Interviewer: The target is a ScbR family autoregulator-binding transcription factor from Actinomycetes: MPRQERAERTRQLLVEAAAASFDADGYTMTGLGDVTRLSGMSKGALYFHFGSKEQLAEAVLAGSRDGLRESIREARGSGGSTIQYLIDLCHGLARRVDDDVVFRAGLRLTGDPGLDASICPSPQTSWVLMVRLLLKRAADRREVRTDAPVEVTATLLAAAVTGVEVLARQDSQWLDREVITRLWRAVLPALVPPEELARLDASGSNLEPDPPFPAPDAMSPEPGTAGCSRLDATPA

The starting nanobody, numbered sequentially along its chain, is: QVQLVESGGGLVQAGGSLRLSCAASGSISSRAYMGWYRQAPGKQRELVAAILSRNHIIYADSVKGRFTLSRDNAKNTVYLQMNSLKPEDTAVYYCNVFGRGDYWGQGTQVTVSS

Backbone model:
Amino acid sequence: MPRQERAERTRQLLVEAAAASFDADGYTMTGLGDVTRLSGMSKGALYFHFGSKEQLAEAVLAGSRDGLRESIREARGSGGSTIQYLIDLCHGLARRVDDDVVFRAGLRLTGDPGLDASICPSPQTSWVLMVRLLLKRAADRREVRTDAPVEVTATLLAAAVTGVEVLARQDSQWLDREVITRLWRAVLPALVPPEELARLDASGSNLEPDPPFPAPDAMSPEPGTAGCSRLDATPA
Amino acid sequence: QVQLVESGGGLVQAGGSLRLSCAASGSISSRAYMGWYRQAPGKQRELVAAILSRNHIIYADSVKGRFTLSRDNAKNTVYLQMNSLKPEDTAVYYCNVFGRGDYWGQGTQVTVSS
């Protein structure tokens, strides 16, 4: 095997082990010895790739941003309305919180009192802005009721996503598909007209990955600030 | 509180197979990190395999391709299928659960004869 390929694999294993420890115990209580134990790598291998615990945290945060971008991309495959895209994105993010240790750890590191807040902007602000943008787009496309309280609904959804993530740290059943589905079923009647409600799948659409999302806005996720990407990268 | 009960160790000839199991009692989060470590006489305890997420399992290089780790969340149990065993696999094997505490089993002996 090429030495560069082995070094990159070793680096990734160290990041994943660090993520596991950050997720379980937080930044302050994680030691570099925990990372070597969980990865099976030597202290020498760890120091070759990372000069500090803070550099490990930065790598975990970068991987978490990559996970968010992937979930945004995957939801585009729904092929449906803007509201269906948002439903599918929430289900996809819930699954990623459950399945992806690096993504989950990145959420845990954000706002950790032991980590310098200047490393990354708050992801809650970015999520609120993204939800507002998507609901505005849905309204422009006439997918929502004319009397829908769009700004209040955006606030409610952003608060619900944040709250579910926090609750899930204690009990992962909050991320179950049925829980997310019930929350959407409670919100959708006030948000969308009955004819649109009949077209929506609150449990998430089962669209095959082969159908591409119709040509969305030309916006791609913007190149982030060096060393830290904003969580509000423009979807679609 | 979590108690871990390992089973499945024993004596086997080189090239043979064993299946270790570790059943956890008590409440374990589906996010708990579970794995196996081993310690040969006079050596440090070393990672054998660990589940970091549903889609990611780490194996030590020395066991990769020969050992398979799996987890049954409904039974709070992890399994280590050990194939093509070698005398250097001889060790006490420990189950570990990490996350909201650090819990270890008492260990099960695996001995691989030539």

Designer: All structures and binding effects here are predicted by computation rather than measured in a laboratory.

Interviewer: The first candidate combines R54Y in CDR2 with F98G and D102R in CDR3. How does it fare?

Designer: It is disfavored by the calculation, so the starting design remains the incumbent. Neither has a reliable pose on the target, so contacts cannot explain the difference.

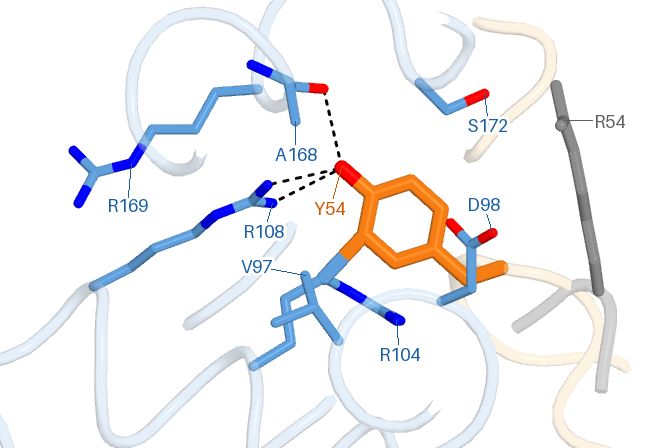
R54Y near target Asp98, Arg104 and Arg169, with the old binder laid onto the new pose, the old side chain gray, the new one orange and target residues blue. Here and below, any dashes link polar atoms that lie close in one sampled model; the discussion ignores those that don't recur across predictions.

Interviewer: What about L52I, in CDR2?

Designer: The predicted effect is large and positive, and this becomes the incumbent. A credible pose now appears, with Ile52 resting against the target's helical Glu16 and Ala17. Isoleucine branches closer to the backbone than leucine, which may suit that surface, though there is no dependable earlier pose for comparison.

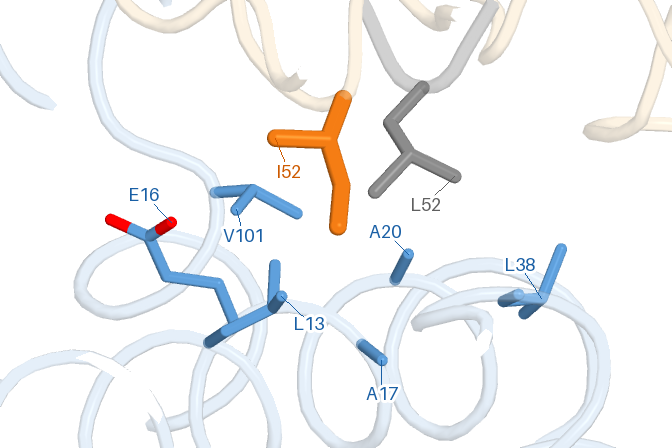
L52I with target Leu13, Glu16, Ala17 and Ala20.

Interviewer: And S29W, in CDR1?

Designer: It is predicted to be deleterious. Ser29 has no stable contact, whereas tryptophan lies against target Asp23 and Ala24 and hydrogen-bonds to the Arg169 backbone. But the pose moves: binder Tyr33 trades target Leu38 for other partners, and binder Arg31 loses its backbone bond to target Ala168. Those losses may outweigh the gains.

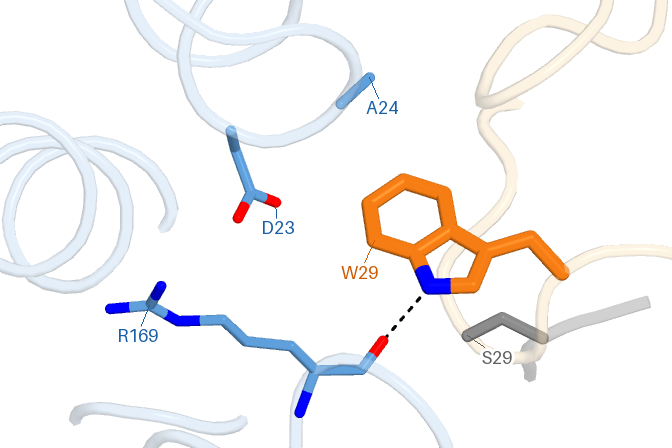
S29W with target Asp23, Ala24 and Arg169.

Interviewer: What does N96W do in CDR3?

Designer: The calculation strongly disfavors it. Asn96 hydrogen-bonds to target Arg37, and with tryptophan no reliable pose remains. A bulky ring probably cannot replace that compact polar partner.

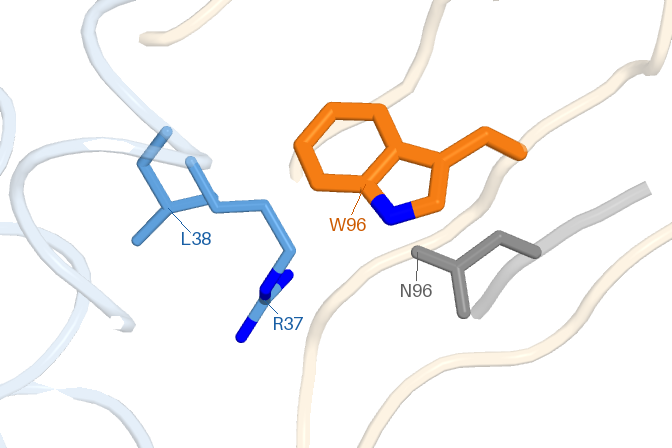
N96W with target Arg37 and Leu38.

Interviewer: And G99L, in the same loop?

Designer: Its predicted effect is strongly negative. Gly99 only grazes target Ala24, yet leucine leaves the pose uncertain. The loop may need glycine's backbone freedom, or lack room for a side chain.

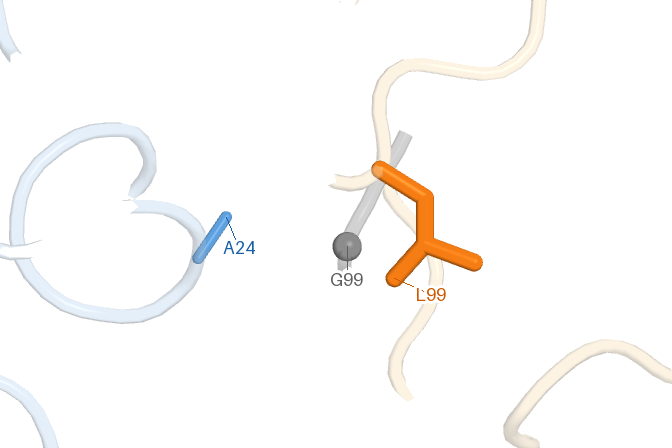
G99L with target Ala24.

Interviewer: How about Y33R, in CDR1?

Designer: That is disfavored. Like tyrosine, arginine lies against target Leu38 and bonds to its backbone, but the binder shifts. It gains contacts with target Asp99 and Val101, while its framework Tyr37 and Leu47 lose target Arg37 and Gly40. The rigid ring may help keep the framework seated.

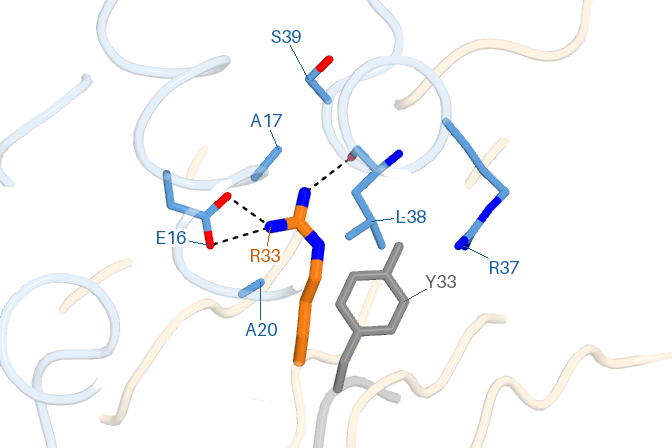
Y33R with target Ala20, Arg37, Leu38 and Ser39.

Interviewer: What happens with I57F, in CDR2?

Designer: It is predicted to be neutral, and the incumbent stays. Ile57 touches Phe213 in the target's proline-rich tail; phenylalanine touches Met219 instead, and binder Ile51 also leaves Phe213. These tail contacts seem to matter little.

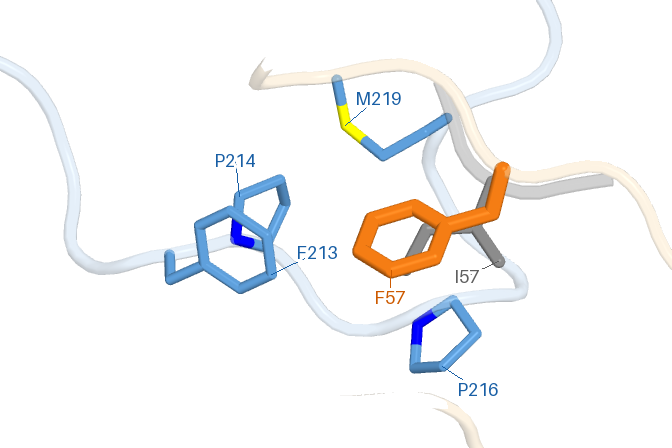
I57F with target Phe213, Pro214, Pro216 and Met219.

Interviewer: Suppose R31H and Y33H in CDR1 accompany I57P?

Designer: Together they are predicted to be strongly deleterious. In a shifted pose, His31 still touches target Arg104 and bonds to Asp98, but lacks arginine's bond to the Ala168 backbone. His33 leaves target Leu38 for Ala20 and Val101, and Pro57 meets target Pro214. No single substitution can be blamed.

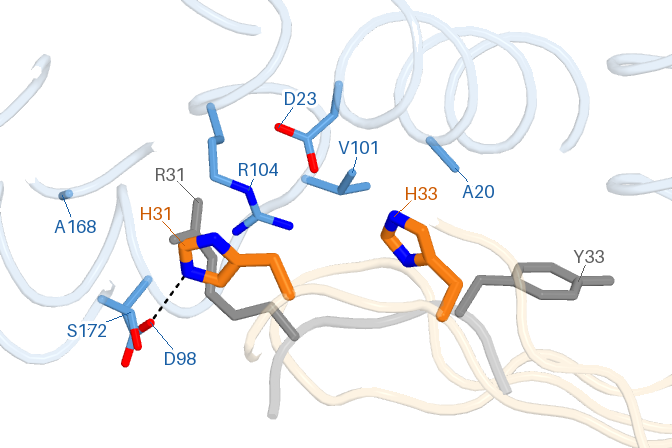
R31H and Y33H with target Ala20, Asp98, Val101 and Arg104.

Interviewer: What about R54K by itself?

Designer: The calculation favors it, making it the incumbent. Lysine keeps arginine's salt bridges to target Asp98 and Asp99 and its packing against Asp99, so positive charge seems to suit this acidic pair. Binder Ile51 and Arg71 let go of target Phe213, but the contacts do not explain the gain.

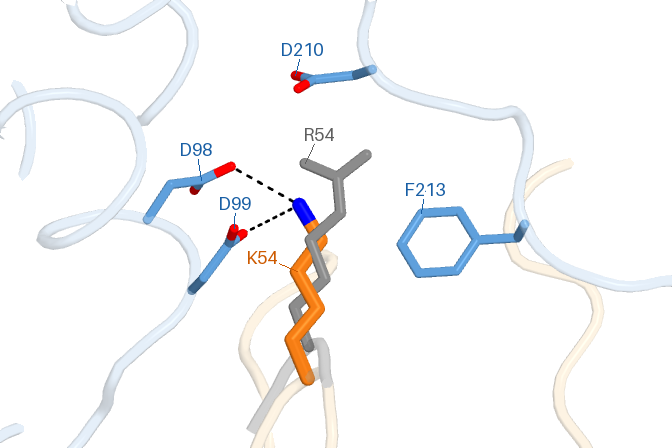
R54K with target Asp98, Asp99 and Phe213.

Interviewer: How does S29W fare on this incumbent?

Designer: The predicted effect is strongly negative. Tryptophan again reaches target Asp23 and Ala24, where serine has no steady partner, and the binder moves. Its Tyr33 loses target Leu38 and its Ile52 loses target Ala17. In these surroundings, placing the ring apparently disturbs useful contacts.

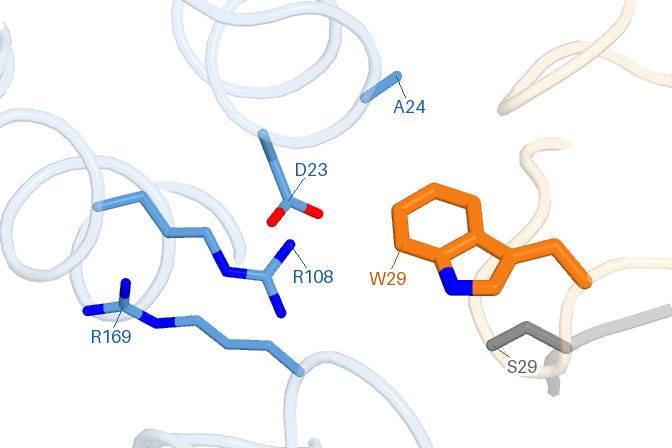
S29W with target Asp23, Ala24 and Arg169.

Interviewer: And F98W, in CDR3?

Designer: It is strongly disfavored. Phe98 sits against target Ser21, Ala24 and Leu38, a largely nonpolar patch. With tryptophan the pose becomes unreliable, suggesting that the double ring is too big.

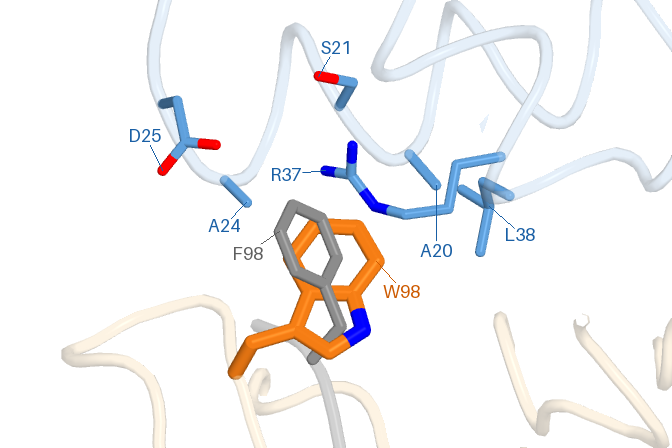
F98W with target Ser21, Ala24 and Leu38.

Interviewer: What about R31S together with N55D and I57T in CDR2?

Designer: That candidate is predicted to be strongly deleterious, with no trustworthy pose. It gives up Arg31's salt bridge to target Asp98 and its contacts with Arg104 and Ala168. Asn55 only brushes target Asp99, where aspartate might be repelled, and Ile57 has no stable partner here. Their separate effects are unknown.

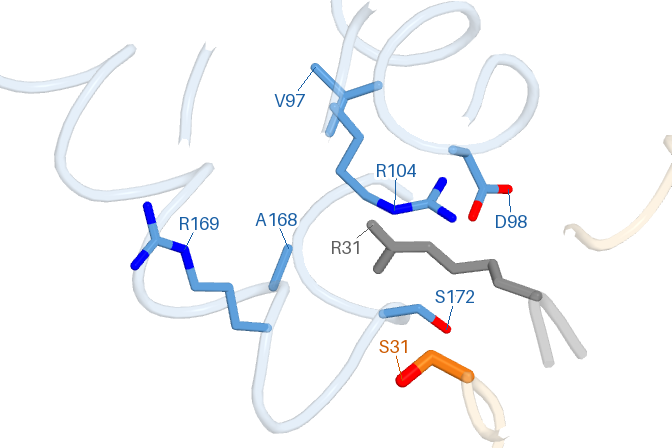
R31S with target Asp98, Arg104 and Ala168.

Interviewer: How does I58V do, in CDR2?

Designer: The predicted effect is large and negative. Ile58 spans target Leu13 and Ser39; valine, one carbon shorter, keeps only Leu13, and the pose changes. That extra reach seems important.

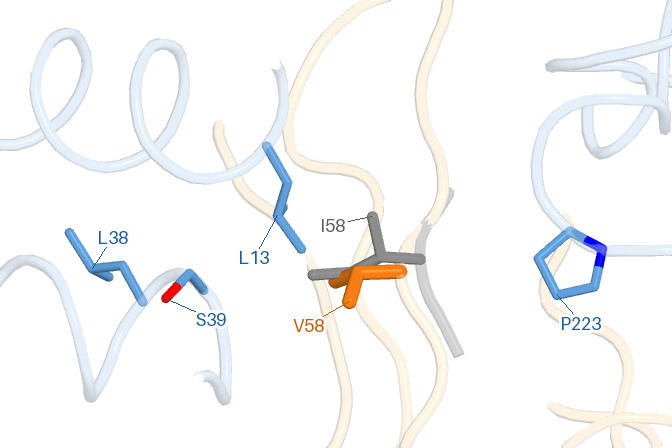
I58V with target Leu13 and Ser39.

Interviewer: And R31G alone?

Designer: It is disfavored by the calculation. Glycine merely skims target Asp98, Asp99 and Arg104. Arginine's like-charge approach to Arg104 disappears, but so do its salt bridge and backbone bond. The shifted binder gains contacts with target Leu13, Glu16 and Ala20, apparently too little to compensate.

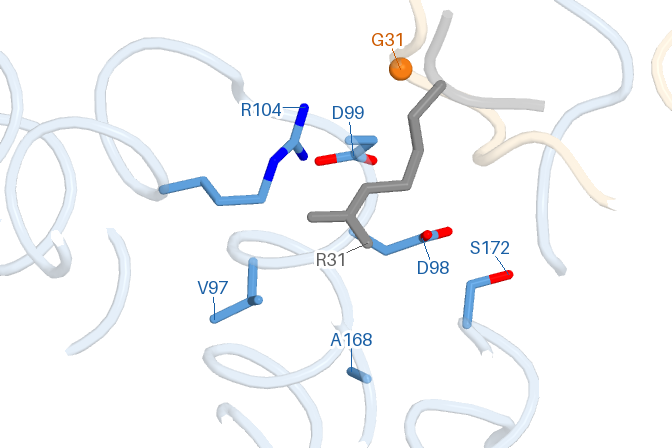
R31G with target Asp98, Asp99, Arg104 and Ala168.

Interviewer: What does R100N do in CDR3?

Designer: The predicted effect is neutral, so it is not carried forward. Arg100 bonds to the backbone of target Arg169, while asparagine finds no lasting contact and the pose shifts. That bond seems dispensable here.

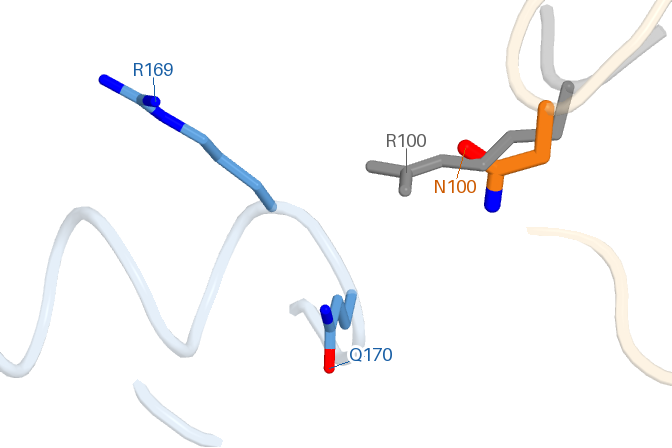
R100N with target Arg169 and Gln170.

Interviewer: What if S29W, R31S and F98L are combined?

Designer: The combination is predicted to be beneficial and becomes the incumbent. In a shifted pose, Trp29 occupies a different site, among target Val97, Asp98, Arg104, Ala168, Arg169, Ser172 and Leu175. Ser31 replaces arginine's salt bridge with hydrogen bonds to the target's Asp98 backbone and Arg104. Leu98 keeps target Ala24 and Leu38, exchanging Ser21 for Ala20. Binder Ser27 and Ser30 gain bonds to target Ser172 and Asp98, respectively, though contacts with Gly40 and Val101 are lost.

Arg31 previously occupied part of the tryptophan's new site, so shrinking it plausibly makes room. That would fit S29W being disfavored alone, but F98L's contribution cannot be separated out.

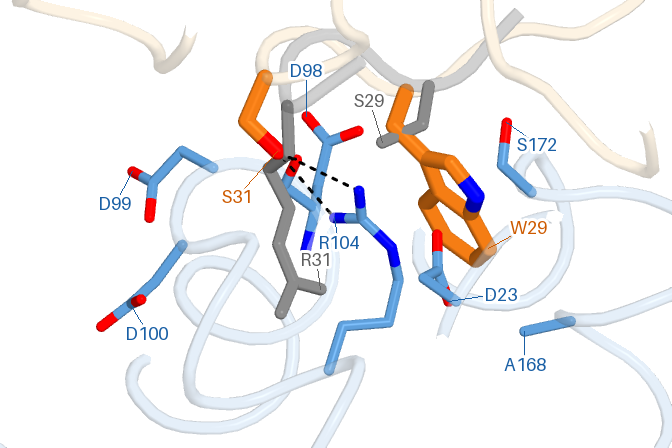
R31S and S29W with target Asp98, Arg104, Ala168 and Ser172, the old binder laid onto the new pose.

Interviewer: And L98H?

Designer: The calculation disfavors it. Histidine keeps leucine's contacts with target Ala20, Ala24 and Leu38 and adds a hydrogen bond to Asp25. However, binder Tyr33 loses target Ala20, and binder Gly101 loses its backbone bond to target Ala24. A polar ring may suit this nonpolar patch less well.

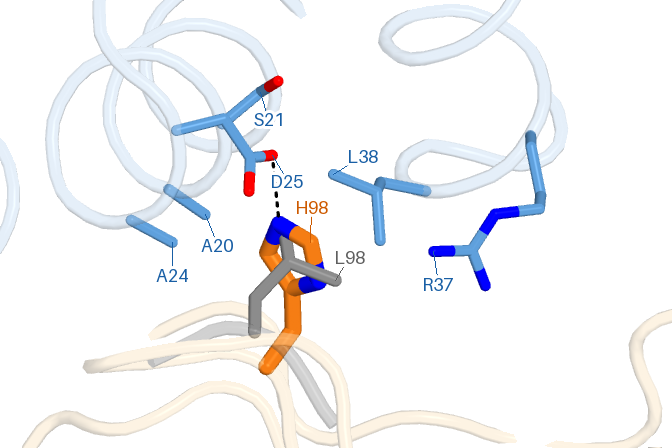
L98H with target Ala20, Ala24, Asp25 and Leu38.

Interviewer: Which design is best overall?

Designer: The one carrying S29W, R31S, L52I, R54K and F98L. It is strongly favored over the start, with a confidently predicted interface.

Its sequence is: QVQLVESGGGLVQAGGSLRLSCAASGSIWSSAYMGWYRQAPGKQRELVAAIISKNHIIYADSVKGRFTLSRDNAKNTVYLQMNSLKPEDTAVYYCNVLGRGDYWGQGTQVTVSS

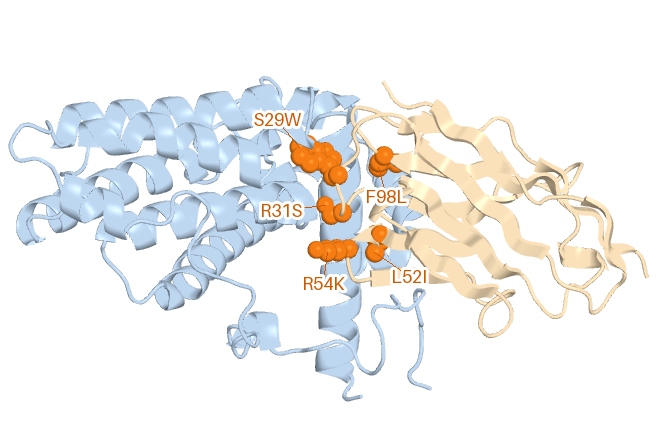
The final complex, with the target pale blue, the binder pale orange and side chains that differ from the start as orange spheres.

Interviewer: What does this target want from a binder?

Designer: The predictions favor close-fitting nonpolar side chains against its helices: binder Ile52 on Leu13, Glu16 and Ala17, Ile58 reaching Ser39, and Tyr33 and Leu98 on Ala20 and Leu38. Target Arg37 takes polar partners, the binder's Tyr37, Asn96 and Asp102. Around target Asp98 and Arg104, the favored arrangement is Trp29 with small hydrogen-bonding serines at 27, 30 and 31. Lysine is preferred to arginine at binder position 54, beside target Asp99.

The predictions argue against tryptophan at binder position 96 or 98, histidine at 98, leucine replacing Gly99, arginine at 33 and a shortened side chain at 58. They also disfavor adding Trp29, or reducing Arg31 to glycine, in isolation. Extra contacts seem to help only when the rest of the binder stays well seated.